Student: The target is the C1q domain of human complement C1q tumor necrosis factor-related protein 2. Its site is a stretch of beta strands with neighbouring loops, and the binder is an 88-residue minibinder.

Target sequence: SGHTKSAFSVAVTKSYPRERLPIKFDKILMNEGGHYNASSGKFVCGVPGIYYFTYDITLANKHLAIGLVHNGQYRIRTFDANTGNHDVASGSTILALKQGDEVWLQIFYSEQNGLFYDPYWTDSLFTGFLIYADQDD

Starting design: ERKMEISEVVSIEKIPGSKDGLYRVAVISKLVLSEDGEVMIGNFKGIKDVKKEDVEKVLKEALDKIKDLENDVIKEFDEYQKEKKEKQ

How do they meet?

Tutor: Every structure and outcome here is computed, not measured. The binder's third strand pairs with the target backbone from R75 to A81. Binder E38 forms a salt bridge with target R75, as binder K45 does with target D80 and D87. The binder's helix lies over target Q73, Y74, R77, F79 and Y109.

Student: In what direction, if any, would M40F move binding?

Tutor: Sharply upward, by prediction, making this the best design so far. Methionine rests against target R75, while phenylalanine also reaches target Y74. Its broad, flat ring probably covers this surface better, since aromatic rings can lie against both arginine and tyrosine.

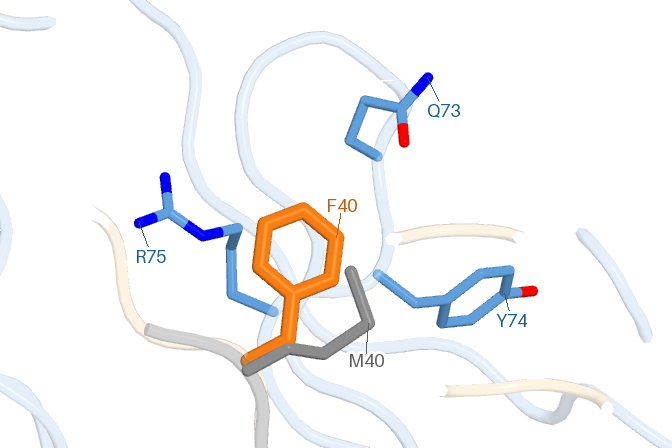
M40F is shown with the old side chain in gray, the new one in orange, and target Q73, Y74 and R75 in blue. Only one of the repeated predictions is pictured each time, with dashes for its possible hydrogen bonds; a bond that most other predictions lack is treated as absent in the text.

Student: Does F40D+K45N+K65H retain less affinity than that design?

Tutor: Yes, far less is predicted, so it is dropped. Aspartate trades the ring's contact with target Y74 for a salt bridge to R75 and a hydrogen bond to Q73. Asparagine loses lysine's salt bridges to target D80 and D87, while histidine adds contact with target Y109. No single swap can be blamed.

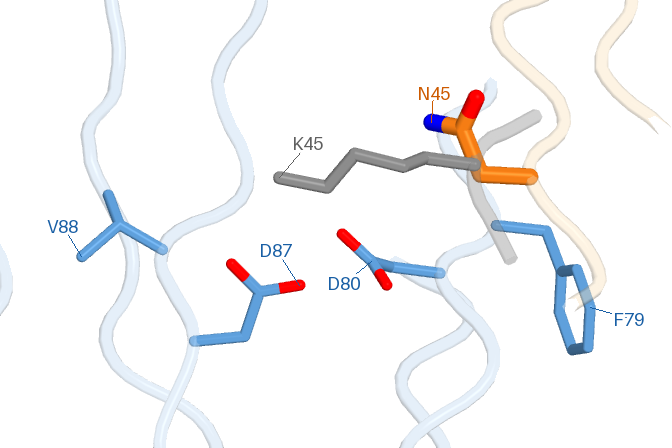
K45N is shown with target F79, D80, D87 and V88.

Student: How would you characterise the impact of V39P on the bound state?

Tutor: The modelled complex is destabilised, so valine stays. Proline keeps the backbone hydrogen bond to target R75, but binder E38 loses its salt bridge and binder F40 shifts from target Y74 to Q73. Proline's rigid backbone may unsettle its neighbours.

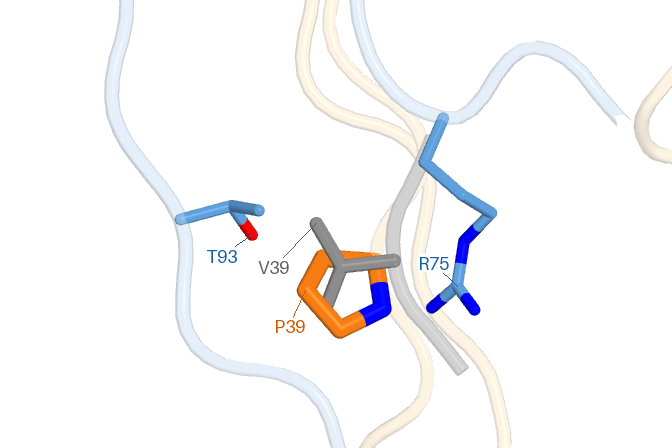
V39P is shown with target R75 and T93.

Student: What is the binding consequence of E38D+F44W?

Tutor: Reduced predicted binding, and neither swap is kept. The shorter aspartate still pairs with target R75, and tryptophan touches target F79 and A81 as phenylalanine does. However, binder V39 loses its hydrogen bond to target R75, and binder F40 leaves target Y74, so that end of the strand may sit less well.

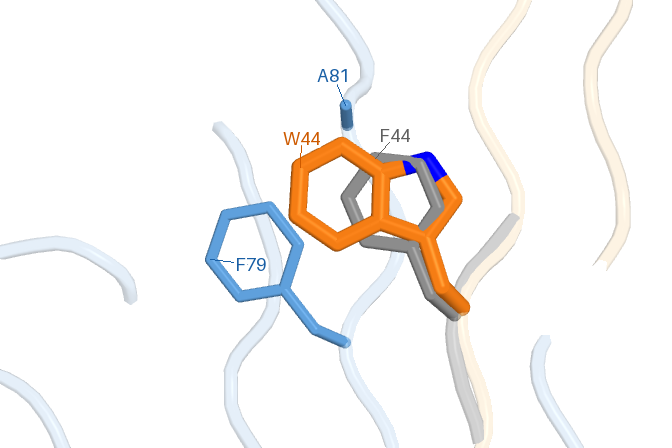
F44W is shown with target F79 and A81.

Student: Does F40W+E76W make the association less stable?

Tutor: Yes, far less stable in the prediction, so it is discarded. The swaps replace the ring against target Y74 and R75 and remove the acid paired with target R77. Crowding or lost charge pairing could be responsible, but the binder's placement is too uncertain to describe new contacts.

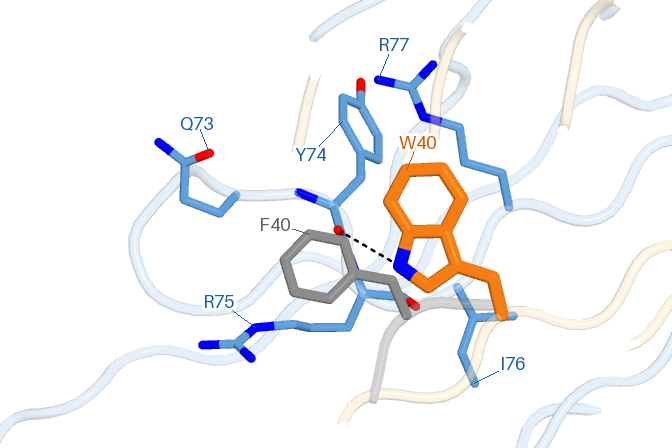
F40W is shown with target Q73 through R77.

Student: If I41E+F44W were the only difference from the best design so far, would binding remain the same?

Tutor: Yes, it is expected to stay about the same, and the pair is not adopted. Like isoleucine, glutamate pairs with the backbone of target R75 and R77 and leans on I76. Tryptophan again meets target F79 and A81. This points to E38D as the earlier problem, unless I41E offsets a cost of F44W.

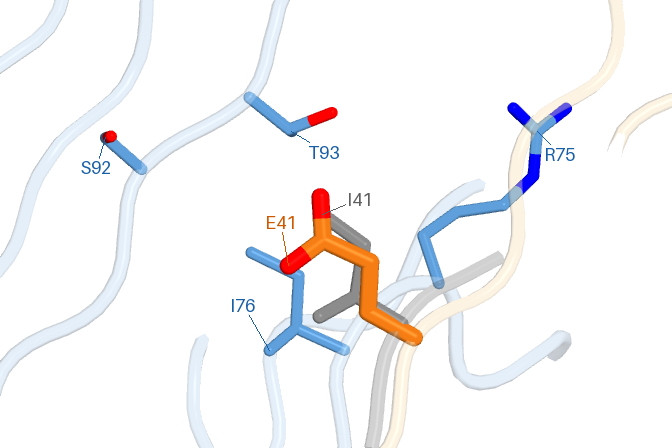
I41E is shown with target R75, I76, S92 and T93.

Student: Which way, if any, would G46L move binding?

Tutor: Predicted binding rises, so it joins M40F in the best design so far. Glycine only grazes target A81, whereas leucine settles against it. Covering that alanine's nonpolar methyl group plausibly explains the gain, which comes even though binder F40 loses contact with target Y74.

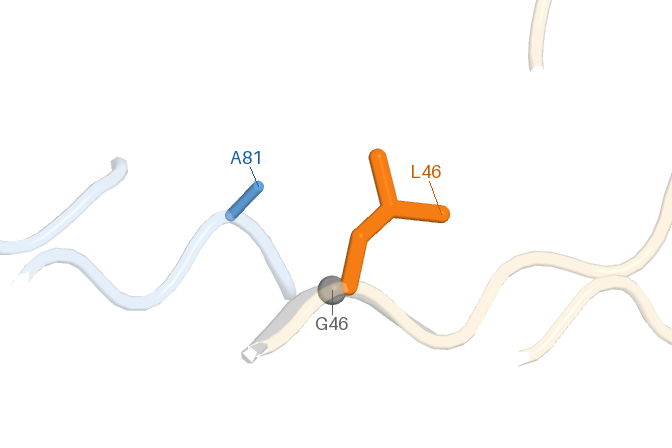
G46L is shown with target A81.

Student: Does N43Q+Y80E retain less affinity than that?

Tutor: No, predicted affinity is about the same, and neither is carried forward. Glutamine keeps asparagine's strand pairing and hydrogen bond to target T78, adding one to the backbone of target S90. Glutamate keeps tyrosine's contact with target Q73 and hydrogen-bonds to it. Such added bonds may only repay the cost of shedding water.

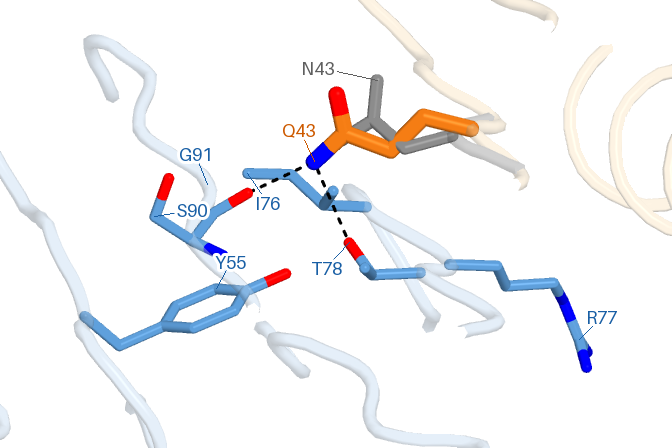
N43Q is shown with target residues including R77, T78 and S90.

Student: How does V39P affect the bound state now that G46L is present?

Tutor: The modelled stability is essentially unaltered, and valine stays. Proline again holds the backbone bond to target R75 while binder E38 loses its salt bridge, but this time binder F40 gains contact with target Y74. A swap's cost can apparently depend on the rest of the design.

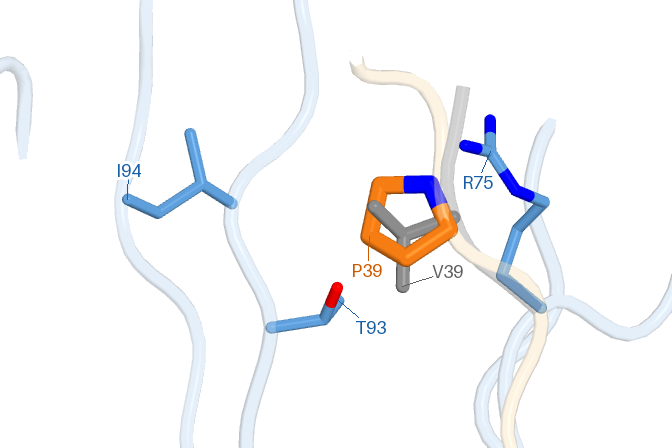
V39P is shown with target R75, T93 and I94.

Student: Can you summarise what K45Q does to binding?

Tutor: Predicted binding is about unchanged, so lysine remains. Glutamine preserves the backbone pairing with target F79 and A81 and replaces the salt bridges to target D80 and D87 with hydrogen bonds. A long neutral donor seems to serve these acids as well as a positive charge.

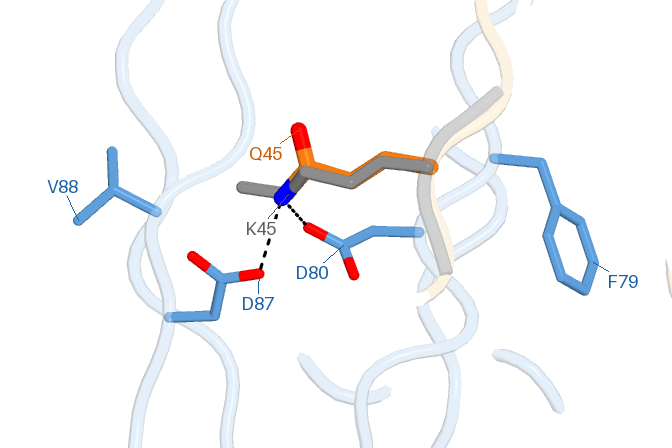
K45Q is shown with target F79, D80, D87 and V88.

Student: Does Y80Q make the association less stable?

Tutor: Yes, computed stability falls, so tyrosine stays. Glutamine still touches target Q73 and adds a hydrogen bond, but binder N43 loses its bond to target T78 and binder L69 leaves target R77. Since glutamate is tolerated here alongside N43Q, losing the ring is not a clear explanation.

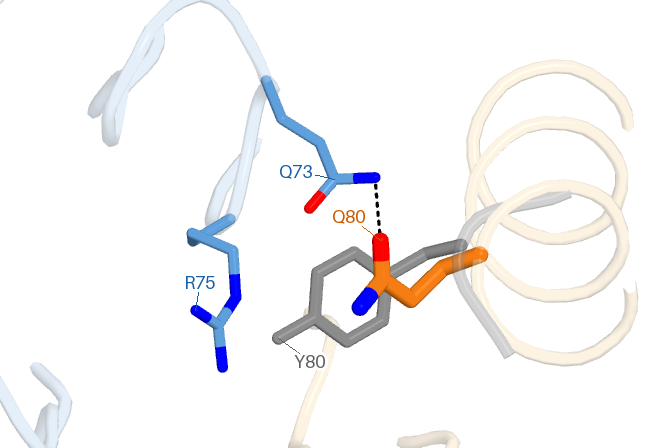
Y80Q is shown with target Q73 and R75.

Student: With N43S+K45S+E76M as the only difference, would binding remain the same?

Tutor: No, it is predicted to fall steeply, and the design is dropped. No reliable bound arrangement emerges. The serines may be too short to reach target T78, D80 and D87, and methionine cannot replace glutamate's salt bridge to target R77. Both designs lacking binder E76 fare badly, though each carries other swaps.

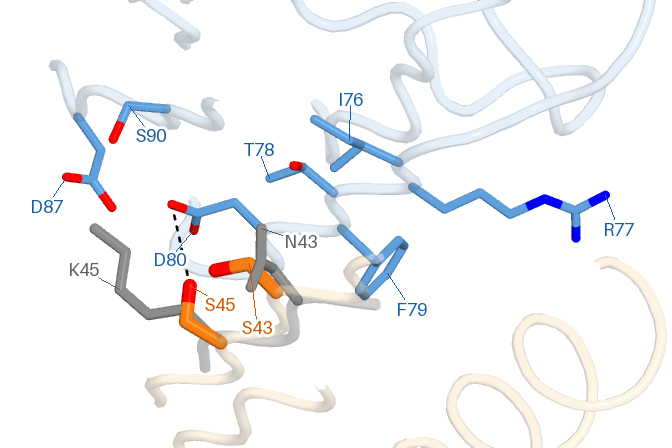
N43S+K45S is shown with target residues including T78, D80 and D87.

Student: In what direction, if any, would G42K move binding?

Tutor: Predicted binding stays roughly put, and glycine is retained. Either residue only brushes target R77, so the long lysine side chain apparently finds little to engage.

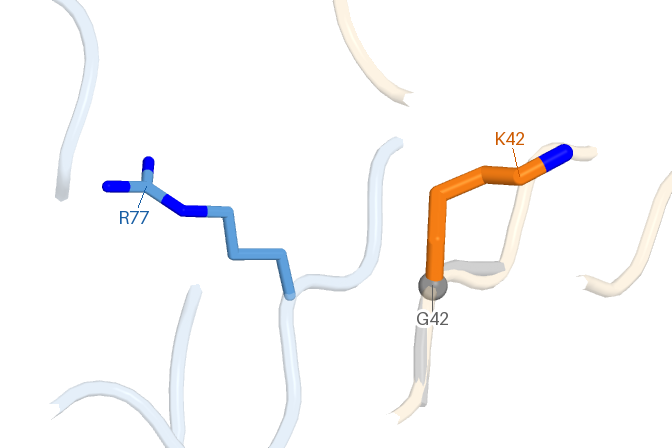
G42K is shown with target R77.

Student: Does S7E+L33A+Q81M retain less affinity?

Tutor: No, it is predicted to hold more and becomes the best design so far. These positions lie in the binder's first strand, second strand and helix, with no lasting target contact before or after. Elsewhere, binder F44 gains contact with target R77 and binder L46 with target F79, while other contacts lapse. The contacts do not readily explain this gain.

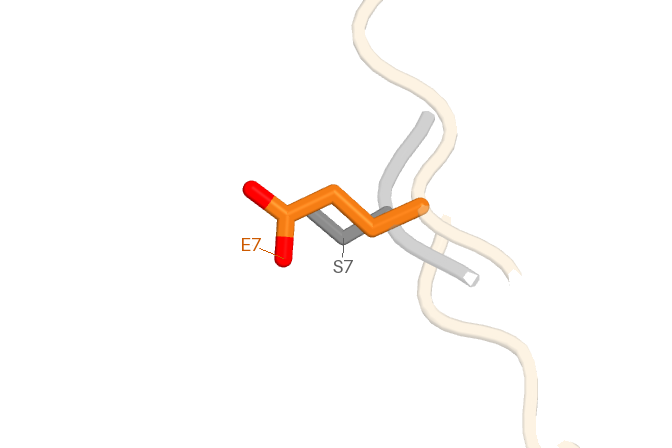
S7E is shown with no target residue close enough to draw.

Student: How would you characterise the impact of F40Q+I41F+N43H?

Tutor: The modelled complex is greatly destabilised, so none is kept. Glutamine stays on target R75 but trades the ring's packing against target Q73 for a hydrogen bond to the Y74 backbone. Binder F41 and H43 preserve the strand pairing, though histidine loses asparagine's bond to target S90. Losing the ring is a plausible cause, but it is not isolated.

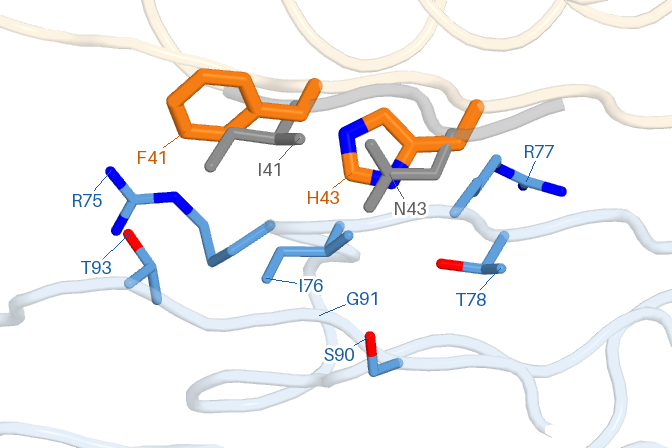
I41F+N43H is shown with target residues including I76, T78 and S90.

Student: If K48Q+K65W were the only difference, would binding remain the same?

Tutor: No, it is expected to increase, making this the best design so far. On the helix, lysine touches only target F79, whereas tryptophan spans target F79, Y109 and Q112. Binder position 48 just skims the target with either residue. A large ring on this aromatic patch is the likelier cause, although the swaps arrive together.

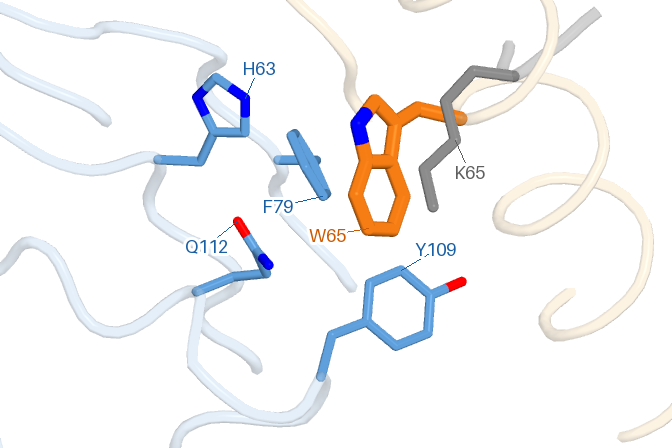
K65W is shown with target H63, F79, Y109 and Q112.

Student: What is the binding consequence of E5K+F40M+W65Y?

Tutor: Reduced predicted binding, so it is set aside. Binder position 5 has no steady target contact either way, and methionine touches target Q73 and R75 as phenylalanine does. Tyrosine keeps target F79 but loses Y109 and Q112. Both the smaller ring and the reversal of M40F may contribute.

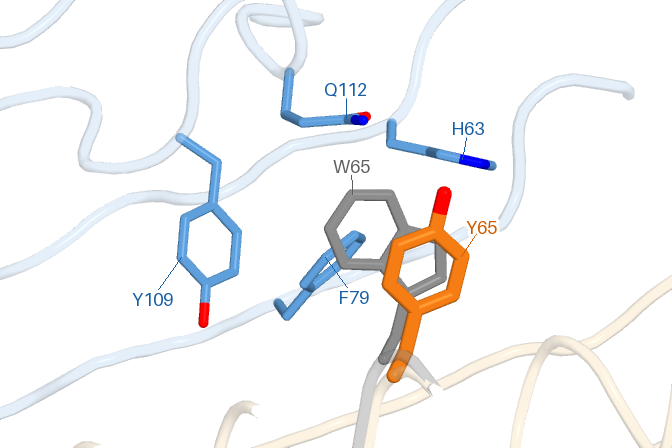
W65Y is shown with target H63, F79, Y109 and Q112.

Student: Does V39M+Q48K+W65Y make the association less stable?

Tutor: Yes, predicted stability drops, and these swaps are not kept. Methionine loses valine's backbone bond to target R75, and lysine only grazes target T83. Tyrosine again misses target Y109 and Q112, which supports a role for tryptophan's reach without proving it.

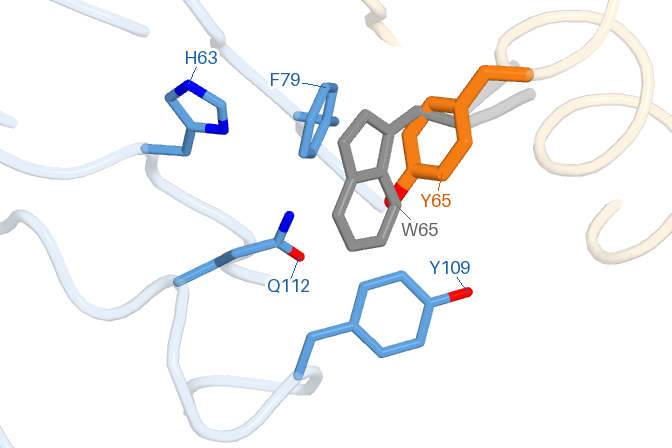
W65Y is shown in this design with target H63, F79, Y109 and Q112.

Student: Which design comes out best overall?

Tutor: The one carrying S7E+L33A+M40F+G46L+K48Q+K65W+Q81M. It is predicted to bind far better than the start, with a confidently modelled interface.

Final design: ERKMEIEEVVSIEKIPGSKDGLYRVAVISKLVASEDGEVFIGNFKLIQDVKKEDVEKVLKEALDWIKDLENDVIKEFDEYMKEKKEKQ

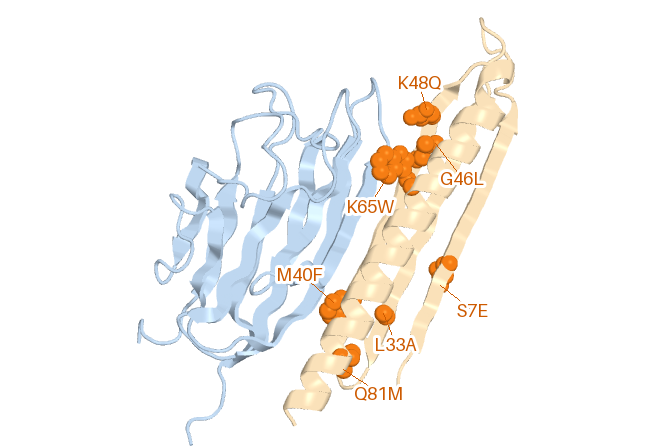
The final complex has the target in pale blue, the binder in pale orange, and side chains that differ from the start as orange spheres.

Student: What does this target want from a binder?

Tutor: The predictions favor a strand that pairs with the target backbone from R75 to A81 through binder positions 41, 43 and 45. Along it, single swaps support phenylalanine at 40, against target R75, and leucine at 46, against target A81. Binder position 45 accepts lysine or glutamine facing target D80 and D87. In combined swaps, position 43 tolerates glutamine beside target T78, and position 41 tolerates glutamate. Binder F44 supplies a ring against target F79 and A81.

On the helix, they favor tryptophan at 65, across target F79, Y109 and Q112, and glutamate at 76, which joins binder D72 in pairing with target R77. The evidence for both comes from combined swaps. Tyrosine is preferred to glutamine at binder position 80.

They argue against combinations that replace binder F40, shrink W65, shorten E38 or remove the charge of E76, and proline at 39 is neutral at best. Added hydrogen bonds do not reliably improve predicted binding, while the clearest gains accompany broader nonpolar packing beside an intact strand pairing.